Reading the interface of a small designed protein on a DUF1850 domain

The target is a DUF1850 domain-containing protein from Pseudomonadota, and the binder is a minibinder of 68 residues. Every structure and every verdict on binding described here was computed; none was measured at the bench.

Target sequence: MLGALGVCLSLAAAPGVPPRFVPVRAFTLAWTHSIEKIRWEEDYTVRSGPDGRPVLVPGQARILGSGAGMEPPPDATLRPDGWYVYQPRTGPLDELRLSRSPYTADYDWCAGGRCEPMRGIMPTDGDVTLLRPCRAPREAAGPAAARGAGTGPAASLATHRRRSRPQSPAGAPASGT

Starting design: MIKVLERKVKVNGKEYRARIPYKETEKGRLVGHATIYNEKGLRVATINYLDFPADEDTIDSRIIRLML

Computed backbone of the complex, before any changes:
């Protein structure tokens, strides 16, 4: 019997800290760029892959505006509200790796129409947080009580693909003054 | 004057490309939130904050640690 699909957040450098299970099949990862102050949002869904293993499927990605050093992909569409929107064209992911800091703005987790800082679900240790699609253990679903309805709020964010090539910065220029 | 540095690193036999906004200051390079892409061009990792001042070797080492 396979457990319910969801997302597991864990700390790569602290395996003694229990992972947090979030019982949602759709969420948005969001953040504000630390230097350029531009909002990024990336949508994800969790699905069962062909072999039954959970996978993350990137959905729509959005970037609010553009600035020096922040370029939307060439295939992005500019909405009237200032968001550049694009649909990454790649396959499923087994994980996302997030380097987090307690000294800067955290990632936002958005699910079920609500957003909250990721630290409300899994506090950072200043190192890598692993975000993995997973299944709840049958008897342990209670301790990861953040099932779909109980998942905290999150802002929308998904990065996916550009038109089949890695996104390059426009002329990676030397430092400015 | 925010600029973008692009790095390629190889971790566990896989290549990754990083896009790293930065700004030169009197104290060195201030590096911002970086995004990491796999060979298919999908963003698979982010670095919410990098220590600075950072040179390219320090940046590469942080990306390698992230992707281990």
């Amino acid at each position: 019997m396979l457990g319910a699909l969801g997302v597991c957040l864990s700390l790569a450098a602290a395996p003694g800290v229990p992972p947090r299970f979030v019982p949602v099949r759709a969420f948005t990862l969001a953040w504000t760029h630390s230097i350029e102050k531009i909002r990024w949002e990336e949508d994800y869904t969790v699905r069962s892959g062909p072999d039954g293993r959970p996978v993350l499927v990137p959905g729509q990605a959005r970037i609010l505006g553009s600035g020096a050093g922040m370029e939307p992909p060439p295939d992005a569409t500019l909405r009237p509200d200032g968001w550049y929107v694009y649909q990454p064209r790649t396959g499923p992911l087994d994980e996302l790796r997030l380097s987090r800091s307690p000294y800067t703005a955290d990632y936002d987790w958005c699910a079920g129409g609500r957003c909250e800082p990721m630290r409300g679900i899994m506090p950072t240790d200043g190192d890598v947080t692993l975000l993995r699609p997973c299944r709840a253990p049958r008897e342990a679903a209670g301790p990861a009580a953040a099932r779909g309805a109980g998942t905290g709020p999150a802002a929308s964010l998904a990065t996916h693909r550009r038109r089949s090539r890695p996104q390059s910065p426009a002329g990676a220029p030397a430092s400015g003054t | 004057m925010i600029k973008v540095l692009e790095r390629k690193v190889k971790v566990n036999g896989k290549e990754y490309r990083a896009r790293i906004p930065y700004k030169e200051t009197e104290k060195g390079r201030l590096v911002g939130h970086a995004t990491i892409y796999n060979e298919k061009g999908l963003r698979v990792a982010t670095i919410n904050y990098l220590d600075f001042p950072a040179d390219e070797d320090t940046i590469d080492s942080r990306i390698i640690r992230l992707m281990l």

The starting design lay against two strands of the target, one running through W31, T32 and H33 and the other through L96, R97, L98 and S99, along with the loops beside them. The core of the contact was the binder's fifth strand, where V44 and T46 paired backbone to backbone with the target's R97 and S99, and A45 and I47 lay against those same two residues. Around this core, the binder's R43 formed a salt bridge with the target's E42, its L42 rested on P58, T90 and L93, and its N48 and Y49 reached the loop holding T104 and Y107. The C-terminal helix added L66 and M67 against R97, and R65 in a salt bridge with D127. At the other end, the binder's I2 covered I35 and E36. This design was the first template.

The first variant carried K40D, which swaps a positive side chain for a negative one in a binder loop. K40 made only slight contact with the target's T90. Predicted binding was about unchanged, and the template stayed as it was. D40 had no steady contact with the target, and the modelled pose moved a little, with R43 trading its packing on W31 for a hydrogen bond to Y44. K40 probably had little to lose, since it contributed so little.

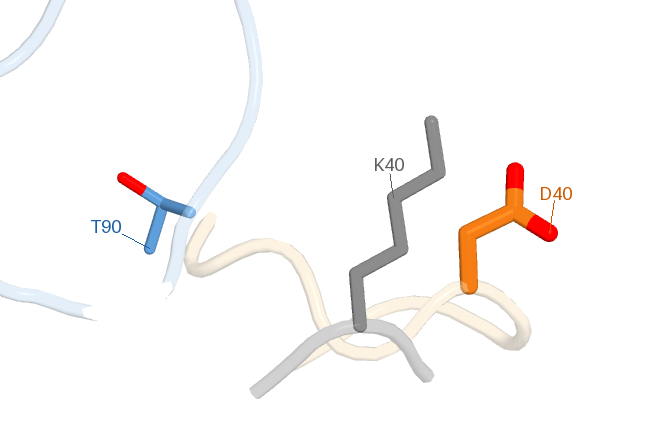
K40D in close-up, with the old side chain in gray, the new one in orange and the target's T90 in blue. Here and below, any dashes link polar atoms that lie close in one sampled model; the text counts only contacts that most of the models share.

The next variant, G41E, put a large acidic side chain where the same loop had none. G41 had no steady contact with the target. The mutation was predicted to leave binding much as it was, so it was not carried forward. E41 found no steady partner either, which fits a position facing away from the important contacts.

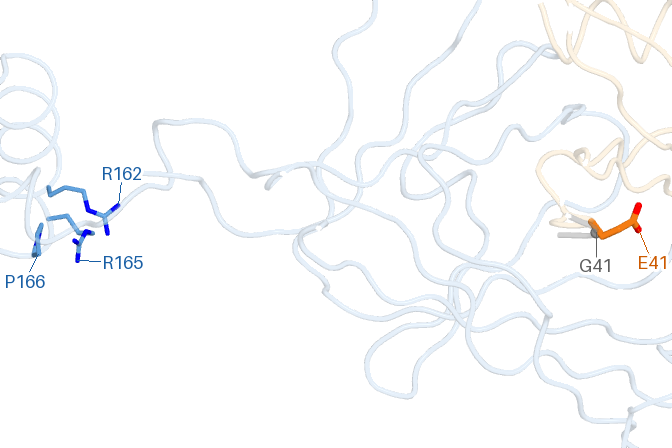
G41E in close-up, with the target's R162, R165 and P166 drawn.

Two mutations then came together, E39R + V44A. E39 sat in the loop without steady target contact, while V44, in strand 5, paired through its backbone with the target's R97. The pair was predicted to impair binding, and the template was kept. The model gave no trustworthy placement for this variant, so its new contacts cannot be described. Nor can the loss be assigned to one mutation: alanine could in principle keep the same backbone pairing, and the contacts do not explain the result.

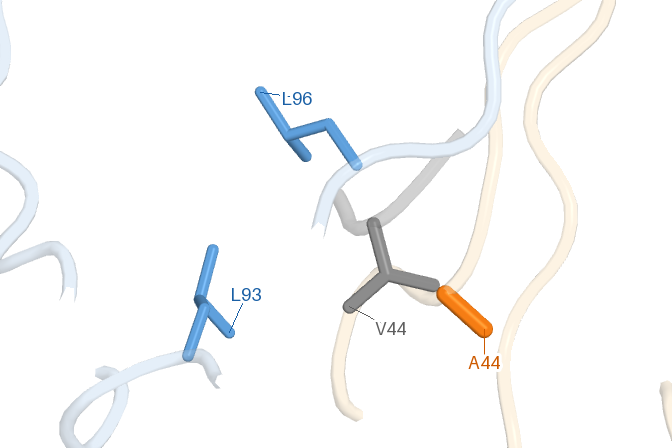
V44A in close-up, with the target's L93 and L96 drawn.

K3R + R17Y changed two strand residues, neither of which had steady contact with the target. The variant came out about level with the template in predicted binding, and the template did not change. R3 and Y17 also lacked steady contacts. The pose shifted slightly, costing T35 its packing on W40 and N48 its hydrogen bond to T104, while R43 gained one to Y44. Both positions seem to lie outside the working interface.

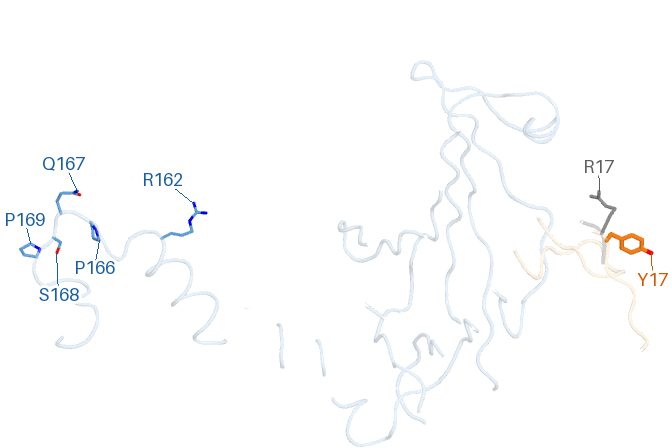
R17Y in close-up, with the target's R162, P166, Q167, S168 and P169 drawn.

A45F replaced a small residue in the middle of strand 5 with a large aromatic one. A45 lay directly against the target's R97. This single mutation was predicted to impair binding, and the template stood. Again there was no dependable pose to read contacts from. Size is the likely reason, as a phenyl ring needs far more room than a methyl group.

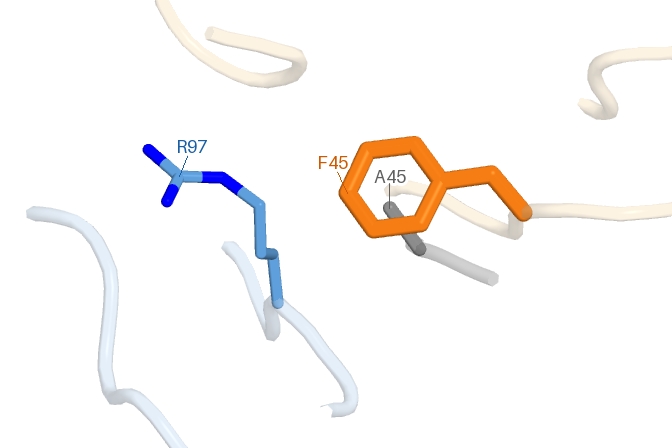
A45F in close-up, with the target's R97 drawn.

R43K + L66I made two conservative changes. R43 packed on the target's W31 and E42 and held a salt bridge with E42; L66, in the helix, packed on R97, S99 and V128 and made a backbone hydrogen bond to R97. Together the mutations were predicted to improve binding, and the variant became the new template. K43 kept the salt bridge with E42 but gave up the packing on W31. I66 kept its backbone bond and its contacts with S99 and V128. Elsewhere, K23 now packed on I35, while the binder's H33 lost its contact with the target's H33, T35 lost W40 and N48 lost T104. Keeping the positive charge opposite E42 probably mattered, but the gain belongs to the pair.

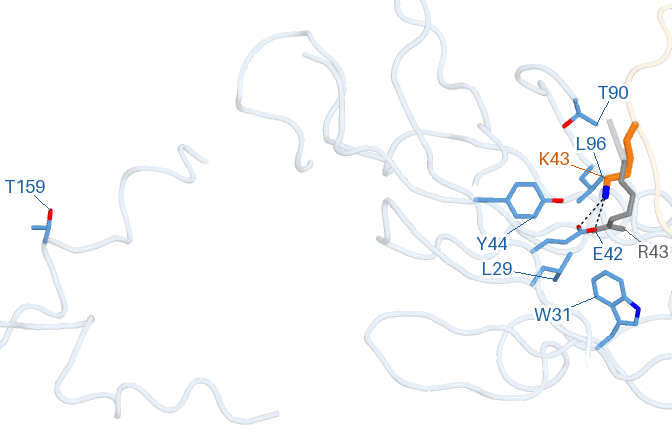
R43K in close-up, with the target's L29, W31, E42, Y44, T90, L96 and T159 drawn.

On this new template, I2V + H33F was tried. I2 covered the target's I35, E36 and M70, and the binder's H33 packed on W31. The variant was predicted to impair binding, so the template was retained. F33 actually gained packing, touching the target's W31, H33 and W40, but V2 only grazed E36, G67 and G69. The shorter side chain at position 2 may have given up useful greasy contact, though the two mutations were not tested apart.

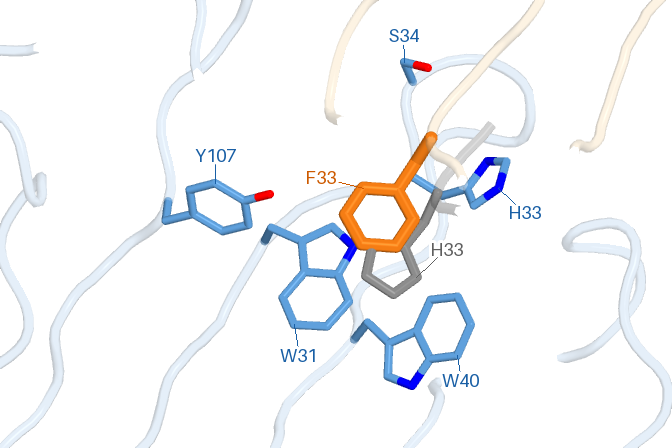
H33F in close-up, with the target's W31, H33, S34, W40 and Y107 drawn.

V44K + A45I altered two neighbours in strand 5: V44, paired through its backbone with R97, and A45, packed on R97. Predicted binding was impaired by a large margin, and the template remained. No reliable pose came out, so the contacts are unknown. A lysine placed near the target's positively charged R97, and a bulkier side chain at position 45, are both plausible causes that this variant cannot separate.

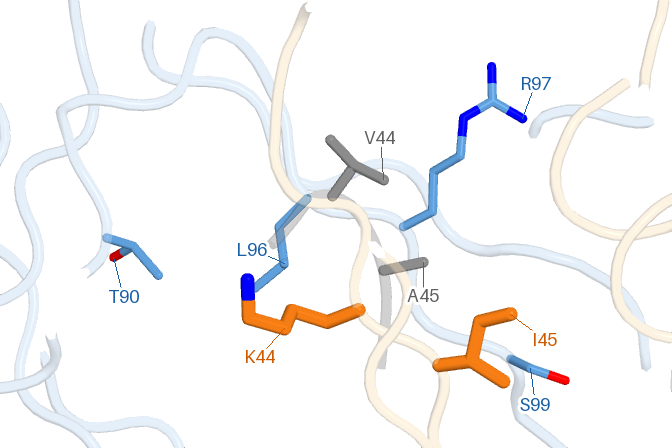
V44K and A45I, with the variant laid onto the earlier design's pose and the target's T90, L96, R97 and S99 drawn.

I2E + L30I came next. I2 still covered I35, E36 and M70, and L30, in strand 3, packed on I35. This combination, too, was predicted to impair binding, and it was set aside. E2 now lay against the target's E71, and I30 made only light contact with H33. Two negative charges side by side would be expected to repel, which may account for part of the loss.

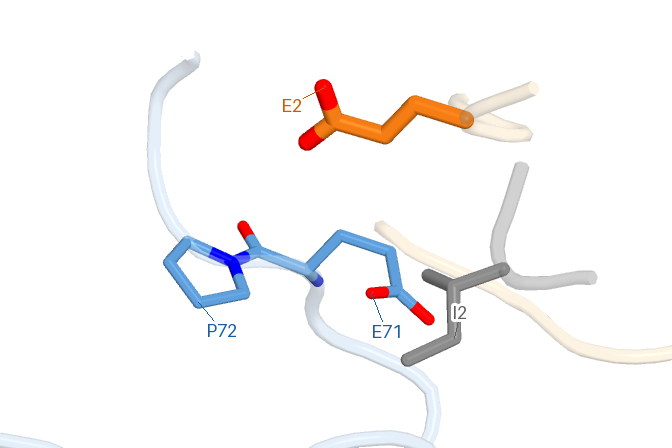
I2E in close-up, with the old binder laid onto the new pose and the target's E71 and P72 drawn.

K43I + N48Y removed a charge and added an aromatic ring. K43 held the salt bridge with E42; N48 packed on Y107 and its side chain bonded to the backbone of A105. The variant was predicted to impair binding severely, and the template was unchanged. Y48 gained packing on A105, D106 and Y107 and a bond to the backbone of D106, yet I43 merely brushed E42 and L93. The salt bridge between R65 and D127 and the packing of K23 on I35 also disappeared. Lost charge pairing probably outweighed the tyrosine's extra contacts, although the mutations came together.

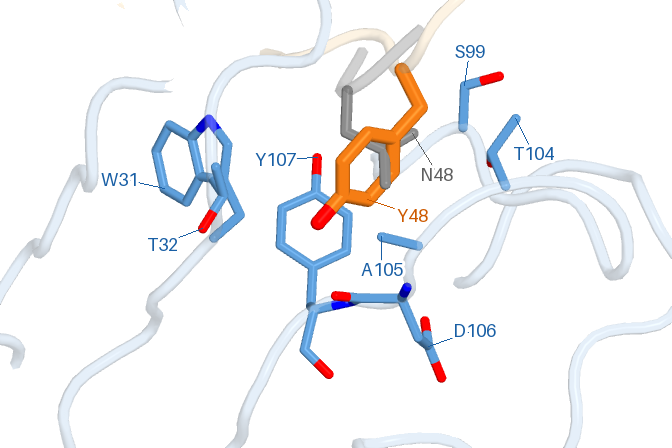
N48Y in close-up, with the target's W31, T32, S99, T104, A105, D106 and Y107 drawn.

K23W + V31L enlarged two side chains near the target's I35. K23 packed on I35, and V31 lightly touched S34 and I35. Binding was predicted to be impaired, and the template carried on. W23 still packed on I35, L31 still touched it lightly, and I2 gained contact with A68. Nothing in these contacts explains the loss.

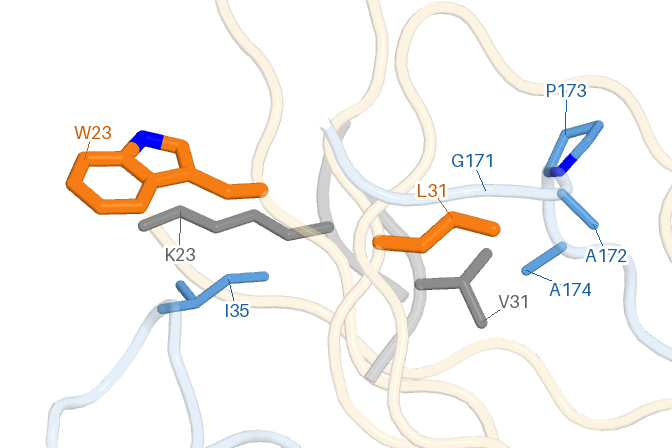
V31L and K23W in close-up, with the target's I35, G171, A172, P173 and A174 drawn.

A45V tested a modest enlargement at position 45 by itself, where alanine packed on R97. Even so, it was predicted to impair binding greatly, and the template held. V45 kept the packing on R97, and L50 gained contact with S34. Since the listed contacts survived, the likeliest cause is again size: there seems to be little spare room here.

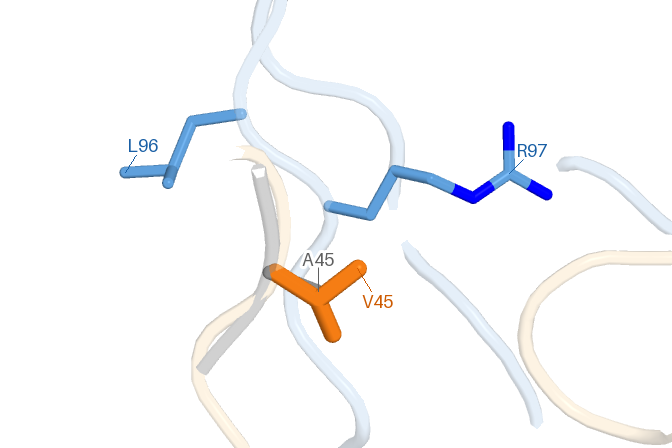
A45V in close-up, with the target's L96 and R97 drawn.

N48A trimmed the asparagine that packed on Y107 and bonded to the backbone of A105. Alone, this mutation was predicted to improve binding, and it was adopted into the template. A48 lost the side-chain bond but paired backbone to backbone with S99. L42 gained G91, the binder's H33 regained the target's H33, and T46 packed on Y107, though T46 lost its side-chain bond to Y107 and R62 its bond to S99. A small side chain may let the backbone pair more comfortably with the target's strand.

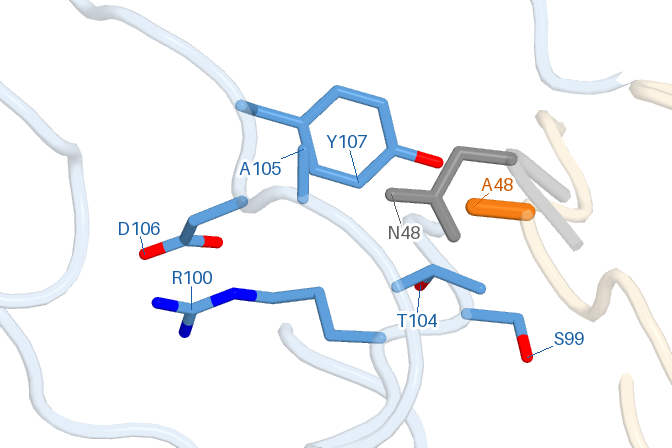
N48A in close-up, with the target's S99, R100, T104, A105, D106 and Y107 drawn.

T46Q + E56D followed. T46 paired through its backbone with R97 and S99 and touched Y107; E56, in the helix, had no steady target contact. The variant was predicted to improve binding by a large margin, and it became the template. Q46 kept the pairing, packed on W31 as well as Y107, and hydrogen-bonded to Y107. D56 still touched nothing steadily. L30 regained I35, R62 regained S99, and I66 packed on R97 once more. Glutamine is longer than threonine and still polar, which probably explains its added reach, but E56D was not tested separately.

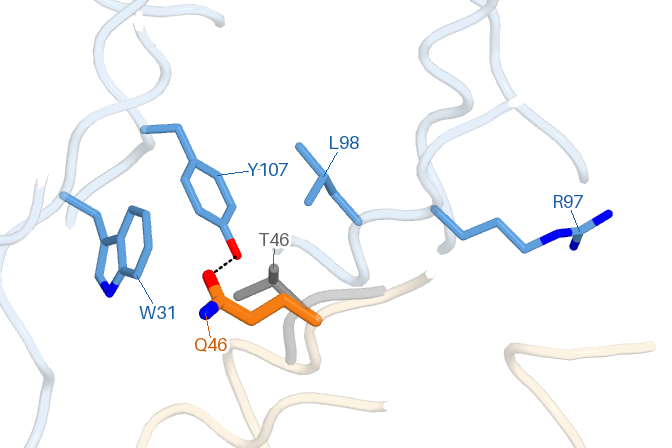
T46Q in close-up, with the target's W31, R97, L98 and Y107 drawn.

V44G + L68D changed V44, paired through its backbone with R97, and L68, whose backbone also bonded to R97. Predicted binding was impaired far below the template, which was left intact. G44 kept its pairing, but D68 lost the backbone bond and hardly touched R97. That lost bond may have contributed, though glycine's effect cannot be separated from it.

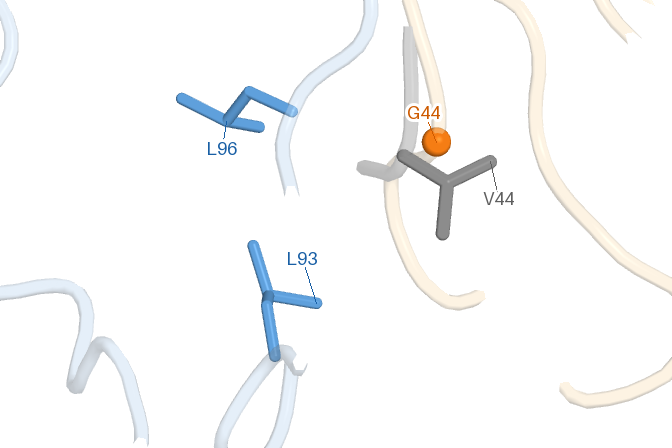
V44G in close-up, with the target's L93 and L96 drawn.

The overall best was therefore the variant with T46Q + E56D, which also carries R43K, L66I and N48A. It is predicted to bind far better than the starting design.

Final design: MIKVLERKVKVNGKEYRARIPYKETEKGRLVGHATIYNEKGLKVAQIAYLDFPADDDTIDSRIIRIML

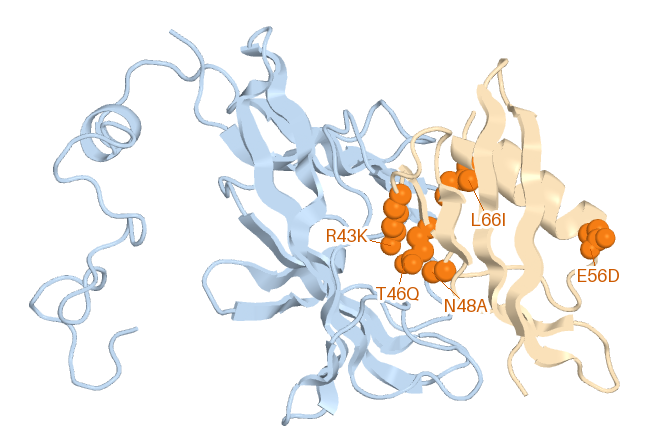
The whole final complex, with the target in pale blue, the binder in pale orange and the side chains that differ from the start shown as orange spheres.

The predictions favor a binder whose strand 5 pairs with the target's R97 and S99. Position 45 should stay as small as alanine, since valine and phenylalanine each lost ground alone. Position 46 appears to suit a longer polar side chain that reaches W31 and Y107, and position 48 a small one. Position 43 seems to want a positive charge facing E42. Position 44 is best left as valine: alanine, lysine and glycine all came with losses, though always beside another mutation. At the edge, isoleucine at position 2 suits the greasy patch around I35 and M70, and an acidic residue there, near E71, is best avoided. The helix supports the site through I66 on R97, S99 and V128, and R65 on D127. Positions 3, 17, 40 and 41 tolerated change without any predicted gain, so they offer little to work with.